The target is a DUF2262 domain-containing protein from Bacillus pumilus: MLEEAKKPVFYHNDLLGTFELVKGLDLFETTIQWSNQECLLYFNLEEDEKVNDSLRTARQLMKEQTTWDASIKSFAANQLLELAKDWQEQDDSSETQEELTLDQFMSRISLESLHAYPDGEFEVYCHDGDLFWGHVIIVSGNINGTFQDAHIAG

The starting design is a 91-residue minibinder: LHVRFRPRDKKTGRIPFSNEQAEKVRENIEDVLRFLREELGDDPDGREILRKLERFRETGEPVWLTERNHRKAVMLVEIFDRKRRKREERQ

Computed backbone of the complex, before any changes:
């Protein structure tokens, strides 16, 4: 008898495609297109093993992704621009003294993954465009249009 | 596009200081490691992240991850913190 423990688990959604359970993490993962780039979409198994509320969150983000992409980046820039300027000033390898602007901040970052939660909550994980020396920019918010936090991690 | 993790202090091997995530890991390293052992199963990327964080606990020295594994480690720590906060809200 061959091993039985290696069977993959999939979840299928008509709009978002096929998700694979990341074994050991209780996460479903798939690749989506976000602003013409590949982005990972995650959601957790909920306490009752449902995924429907998380998928509703993801669908709302995807439906309006151009607006959300701009809003997420704008919020991150408004929250973190001063920190990025501080890091730029501390960077001994920088040879330029050009002032970092909100537009430059927004243009340098990109979404790499998003995590959808129940009740409209989400987190996005962004490439930092070297603004923070390779740290991850994390933005959390809700599909009702509110944002809770933007910070760096790493 | 595949971007490797490249902190500016890579030569020293230090984890960049002054961010909330790094402080959460440092302050809660035993709970974080317990969480990761319970959640990771056979995921090879997750097992490598676990090994690197165990070395960080043992030596106190920064560890290097690929950019993919760095972001996965950040995600795992955020999941830990979210579960911890939900537990505290129930009390």
């Amino acid at each position: 008898m061959l091993e039985e423990a290696k069977k993959p688990v999939f979840y299928h959604n008509d709009l978002l495609g096929t998700f694979e359970l990341v074994k050991g993490l209780d996460l479903f993962e798939t690749t989506i297109q976000w602003s013409n780039q590949e982005c990972l979409l995650y959601f957790n198994l909920e306490e009752d093993e449902k995924v429907n509320d998380s998928l509703r969150t993801a669908r709302q983000l995807m439906k309006e992704q151009t607006t959300w992409d701009a809003s997420i980046k704008s919020f991150a820039a408004n929250q973190l621009l001063e920190l990025a300027k501080d890091w730029q000033e501390q960077d001994d390898s920088s040879e330029t003294q050009e002032e970092l602007t909100l537009d430059q901040f927004m243009s340098r970052i990109s979404l790499e993954s998003l995590h959808a939660y129940p009740d409209g909550e989400f987190e996005v994980y962004c490439h930092d465009g070297d603004l923070f020396w390779g740290h991850v920019i994390i933005v959390s918010g809700n599909i009702n249009g509110t944002f809770q936090d933007a910070h760096i991690a790493g | 596009l595949h971007v490797r993790f490249r902190p500016r202090d890579k030569k020293t091997g230090r984890i960049p200081f002054s961010n909330e995530q790094a402080e959460k890991v440092r302050e809660n390293i035993e709970d974080v490691l317990r969480f990761l052992r319970e959640e990771l199963g056979d995921d090879p990327d997750g097992r490598e992240i676990l090994r690197k964080l165990e070395r960080f606990r043992e030596t106190g020295e920064p560890v290097w991850l690929t950019e993919r594994n760095h972001r996965k480690a950040v995600m795992l720590v955020e999941i830990f913190d979210r579960k911890r906060r939900k537990r505290e809200e129930r009390q």

The site centers on target strands carrying Tyr42, Tyr125, Val136, Ile138 and Ala153, with Leu25 and Leu27 to one side and a loop bearing Asp130 and Trp133 to another. The binder lays its third helix across the strands, touches the Leu25 region with its first helix, and reaches Trp133 with its N-terminal loop. Every structure and binding outcome here is computed, and none comes from a measurement.

Each candidate is compared with the parent sequence, meaning the best design up to that point.

With R8L applied, predicted binding is maintained. Arg8, in the binder's N-terminal loop, forms a salt bridge with the target's Asp130 and leans on Trp133. Leucine finds no lasting partner, and the binder shifts position. These contacts appear dispensable in the starting design, but nothing is gained, so the parent sequence stays.

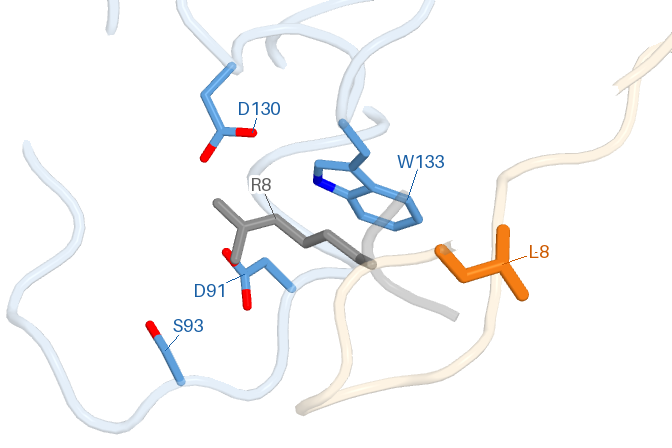
R8L near target Asp130 and Trp133, with the old side chain in gray, the new one in orange and target residues in blue. Throughout, dashed lines are the polar contacts of just the one model drawn; the description keeps to bonds found in a majority of the models.

Q21E is expected to leave the binder about as potent as the parent sequence. Gln21, on the first helix, only grazes the target's Ala153 and Gly154, and glutamate makes no consistent contact. There seems to be little to lose here, and the mutation is not kept.

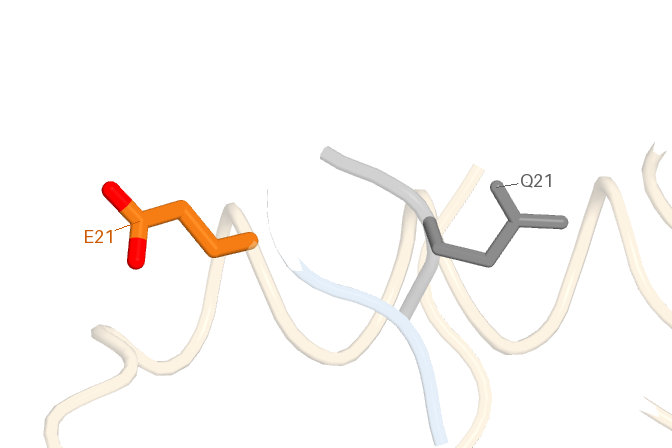
Q21E, with the old binder laid onto the new pose and no target residue close enough to draw.

Computed binding strength for the Q21F variant is far higher than for the parent sequence. Phenylalanine rests against the target's Gly154, whose lack of a side chain leaves backbone exposed for a flat ring to cover. The binder also resettles, bringing its Phe35 and Glu39 against the target's Leu25, so the benefit may come from both the ring and the new placement. Q21F is carried forward.

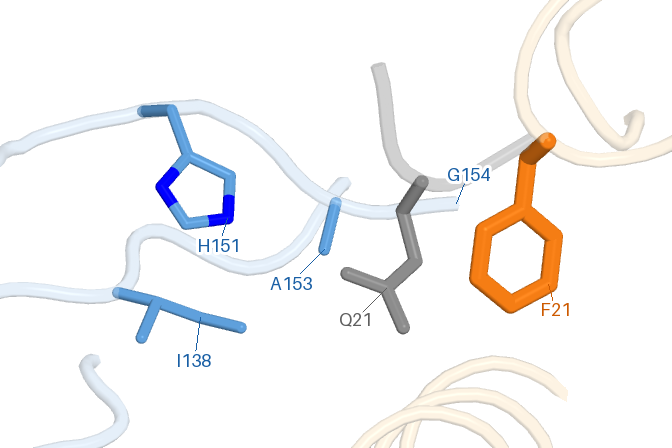
Q21F beside target Ile138, His151, Ala153 and Gly154.

With F21Y applied, modelled binding holds steady. Tyrosine covers the target's Gly154 as phenylalanine does, though some packing elsewhere slips. The ring appears to be what counts, with no evident return on the hydroxyl. Phe21 stays.

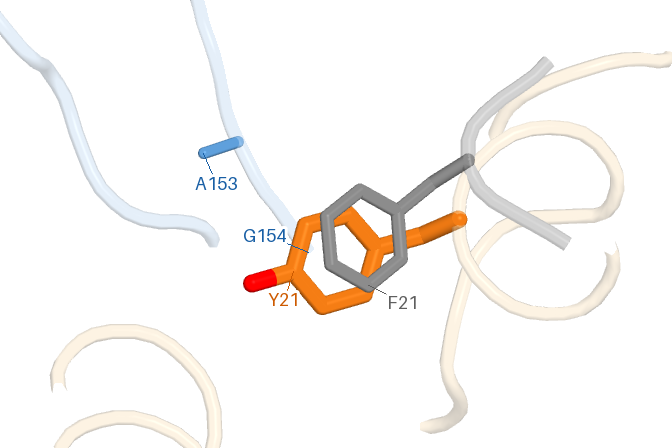
F21Y beside target Ala153 and Gly154.

E67L is predicted to make the binder less potent. Glu67, on the third helix, touches the target's Gly134 and sits near the like-charged Asp128. Leucine keeps the Gly134 contact and removes the apparent repulsion, which sounds helpful. The binder's Leu76 does lose touch with the target's Leu25, but the local contacts don't explain the decline. Glu67 stays.

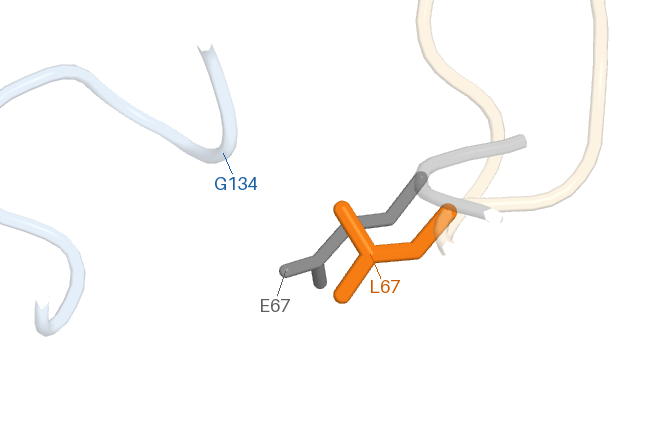
E67L beside target Gly134.

Predicted binding strength for the P7R variant is higher than for the parent sequence. Pro7, in the N-terminal loop, simply rests on the target's Trp133. Arginine keeps that contact, forms a salt bridge with Asp91 and donates a hydrogen bond to the backbone of Gln90. Its long stem and charged tip seem well matched to an aromatic surface with an acidic neighbor. P7R joins the parent sequence.

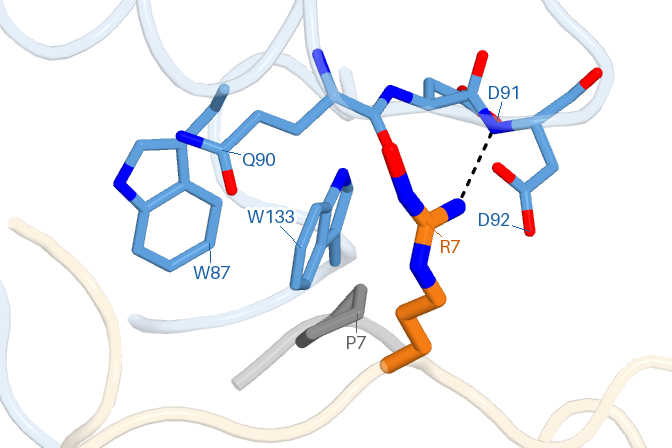
P7R among target Trp87, Gln90, Asp91, Asp92 and Trp133.

With R6G applied, binding is expected to stay about the same. Binder residue 6 hydrogen-bonds to the target's His135 through its backbone, which glycine can do too. That probably explains why the side chain is expendable. The parent sequence is unchanged.

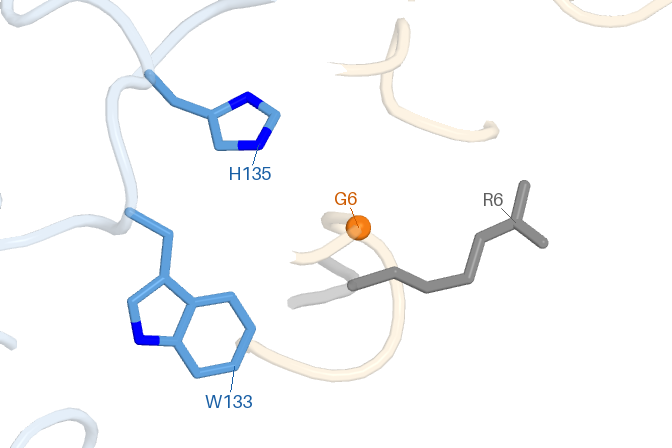
R6G near target Trp133 and His135.

F21N/R71I/K86N renders the binder less potent in the predictions. Asn21 still touches the target's Gly154, but without a ring. On the third helix, Ile71 keeps arginine's packing against the target's Glu112, His127 and Val136, while giving up the salt bridge to Glu112 and the hydrogen bond to His127. Asn86 drops a faint contact with the target's Glu46. The lost ring and lost polar bonds are both plausible causes, and this candidate cannot separate them. It is set aside.

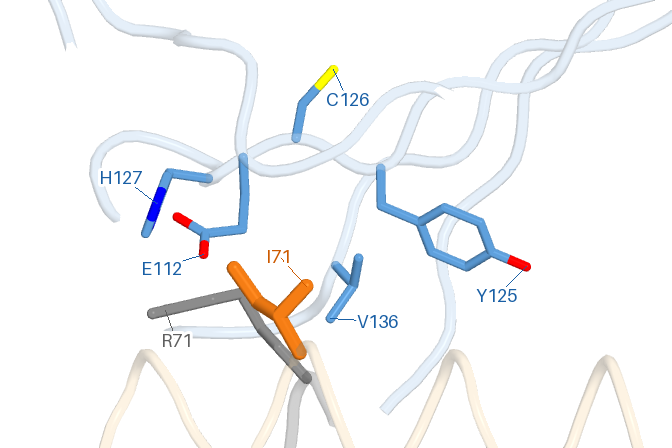
R71I among target Glu112, Tyr125, Cys126, His127 and Val136.

Modelled binding strength for R7K/R8Y/E39L is lower than for the parent sequence. Lys7 preserves the salt bridge to the target's Asp91 but misses the Gln90 backbone. Tyr8 trades the Asp130 salt bridge for contact with Trp133, and Leu39, on the first helix, touches the target's Gly24 but no longer Leu25. The binder moves, and its residues 5 and 6 let go of the target's His135. No single mutation can be blamed, and none is kept.

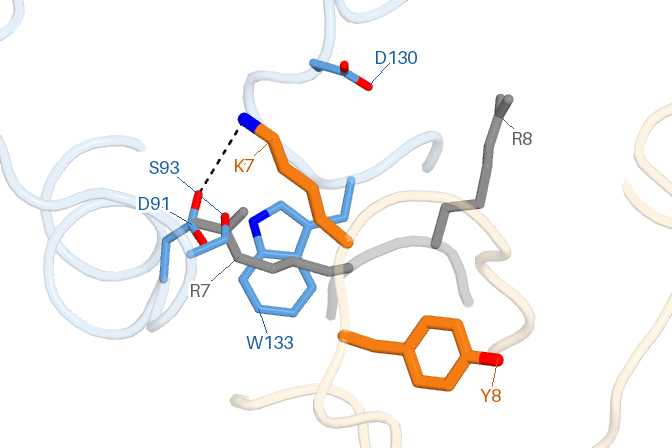
R7K/R8Y near target Asp91, Ser93, Asp130 and Trp133, with the old binder laid onto the new pose.

With R8M applied, predicted binding is reduced. Methionine cannot pair with the target's Asp130 and only brushes Trp133. Since leucine was tolerated here in the starting design, the salt bridge may matter more now that the interface has changed, though the contacts don't settle this. Arg8 stays.

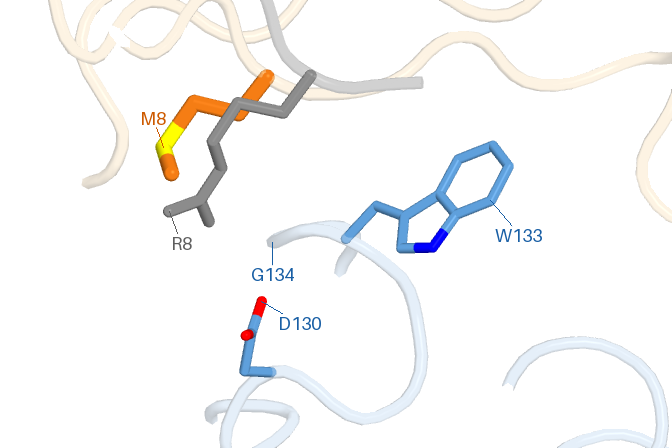
R8M near target Asp130, Trp133 and Gly134.

S18N is expected to make the binder far less potent. Ser18, in the loop before the first helix, shares a backbone-to-backbone hydrogen bond with the target's Gly154. Asparagine loses it and merely skims Leu83, Trp87 and Ile152. The binder shifts, pulling its Phe5 off the target's Trp87 and Ile152. A backbone bond can still depend on its side chain, perhaps here because only a small one fits. Ser18 stays.

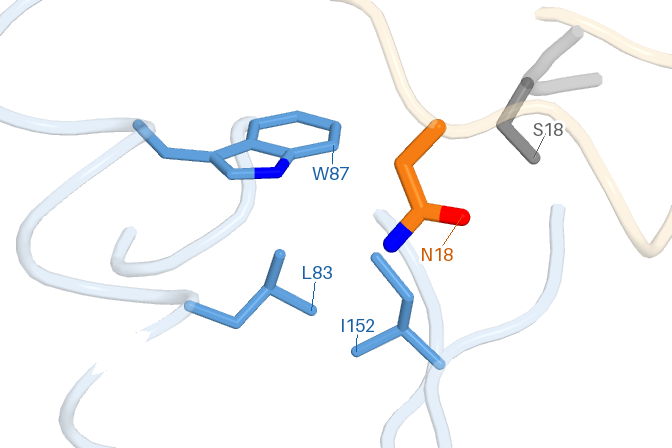
S18N near target Leu83, Trp87 and Ile152, with the old binder laid onto the new pose.

Computed binding strength for the R7Y variant is far lower than for the parent sequence. Tyrosine lies against the target's Trp133 but forfeits the bonds to Asp91 and Gln90. The binder is displaced, and its residue 6 loses the hydrogen bond to the target's His135. As with proline, touching Trp133 alone seems a poor substitute for arginine's polar reach. The mutation is dropped.

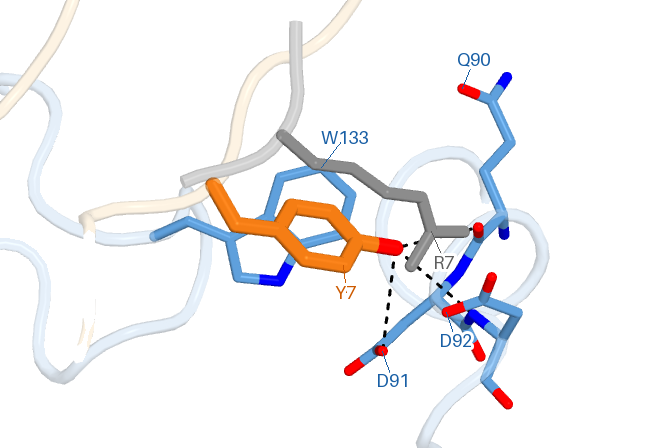
R7Y near target Gln90, Asp91, Asp92 and Trp133.

With H2L applied, modelled binding is reduced. His2, near the binder's N-terminus, sits against the target's Trp87 and hydrogen-bonds to Gln90. Leucine cannot make that side-chain bond and ends up by Gly154. The binder's Phe5 and Arg6 lose contacts as the pose changes, suggesting that histidine helps position this loop. His2 stays.

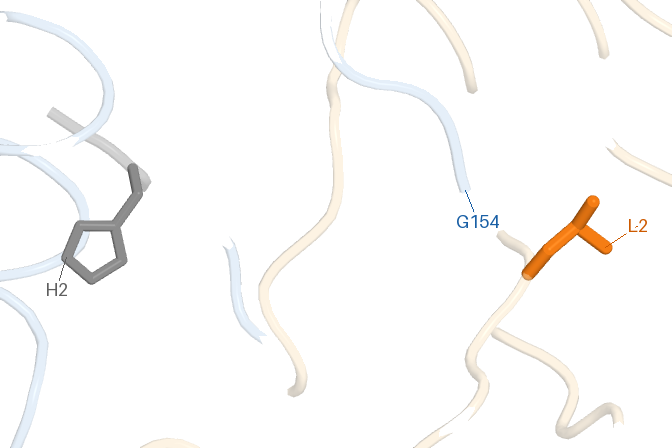
H2L beside target Gly154, with the old binder laid onto the new pose.

R6G/N19D/E78Y is predicted to make the binder more potent. Gly6 retains the backbone bond to the target's His135, and residue 19, on the first helix, has no stable target contact before or after. On the third helix, Glu78 lies against the target's Tyr125 and Ile138. Tyrosine keeps both, extends to Ala153 and hydrogen-bonds to His151, as suits a hydrophobic patch with a polar edge. The binder's Phe35 and Phe80 also gain contacts with the target's Val22 and Leu25, respectively. R6G was neutral alone, but the gain cannot be assigned to either other mutation or to their combination. All three are carried forward.

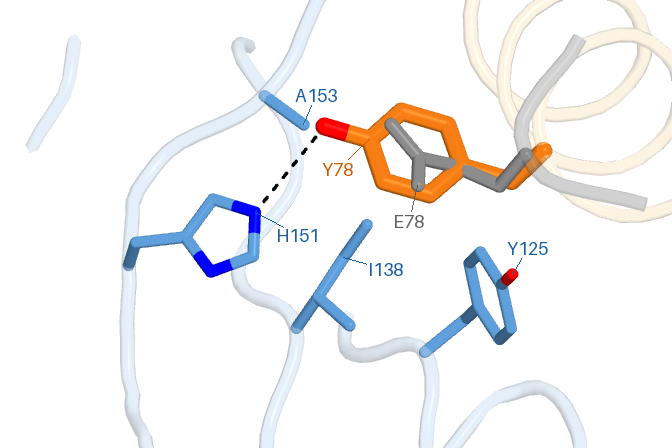
E78Y among target Tyr125, Ile138, His151 and Ala153.

Predicted binding strength for the I79R variant is lower than for the parent sequence. Ile79, on the third helix, nestles against the target's Leu25, Leu27 and His115. Arginine holds only Leu27, and the binder's Phe35 and Phe80 lose packing nearby. A long, charged side chain likely fits this greasy spot poorly. Ile79 stays.

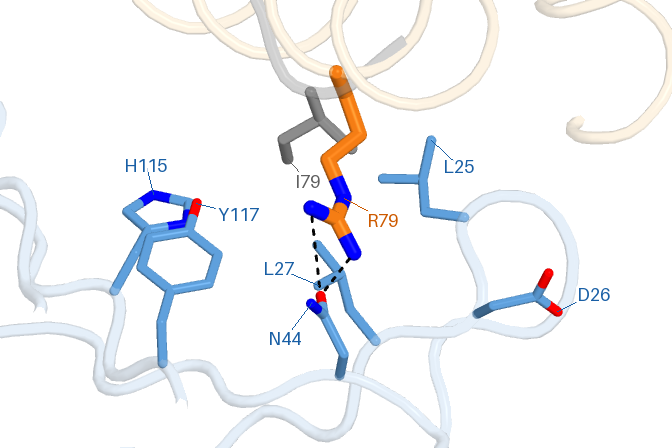
I79R among target Leu25, Asp26, Leu27, Asn44, His115 and Tyr117.

With V3R/R8G/I79T applied, binding is expected to weaken. Binder residue 3, in the N-terminal loop, has no persistent target contact either way. Gly8 gives up the salt bridge to the target's Asp130, and the smaller, more polar Thr79 reaches only Leu25. Both losses echo earlier candidates, though their shares here are unknown. The parent sequence stands.

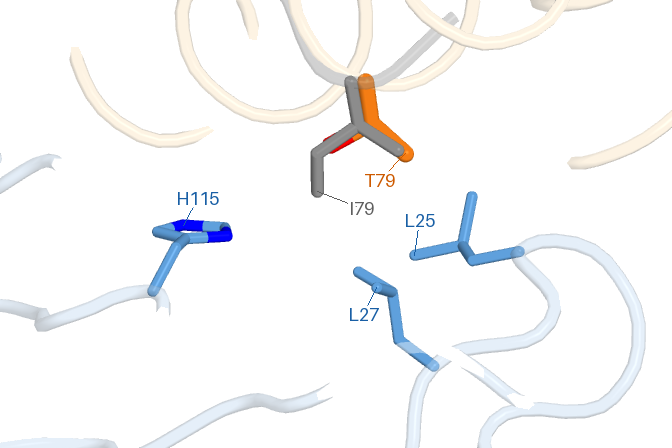
I79T beside target Leu25, Leu27 and His115.

The best design overall carries R6G/P7R/N19D/Q21F/E78Y. It is predicted to bind far better than the starting design, with a confidently modelled interface: LHVRFGRRDKKTGRIPFSDEFAEKVRENIEDVLRFLREELGDDPDGREILRKLERFRETGEPVWLTERNHRKAVMLVYIFDRKRRKREERQ

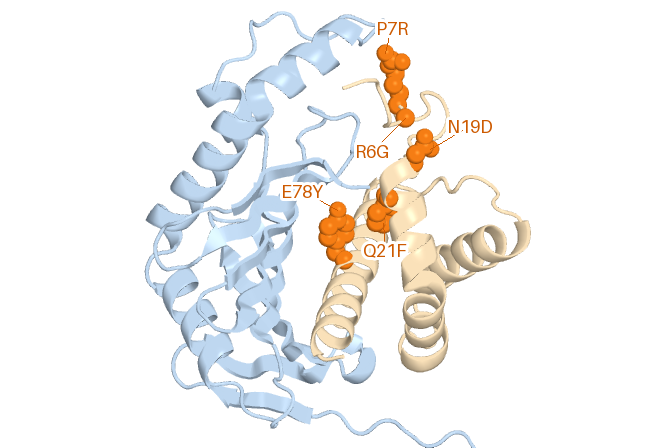
The final complex, with the target in pale blue, the binder in pale orange and side chains that differ from the start as orange spheres.

For this target, the predictions favor an aromatic ring at binder position 21, over the target's Gly154, and a hydrophobic face on the third helix. That face includes Val74, Met75 and Ile79, with Ile79 meeting the target's Leu25, Leu27 and His115. Tyr78 fits over the target's Tyr125 and Ile138, and Arg71 pairs with its Glu112, although neither position was tested alone.

In the N-terminal loop, the predictions favor arginine at 7, reaching the target's Trp133 and Gln90 backbone, and at 8, paired with Asp130. They also favor keeping His2 and Ser18, which appear to help seat the binder's Phe5 against the target's Trp87 and Ile152. Position 6 seems to need only its backbone.

The changes they disfavor most are asparagine at 18 and tyrosine at 7. They also argue against arginine at 79, and against swapping polar residues for greasy ones at 2, 67 or, once the interface has developed, 8.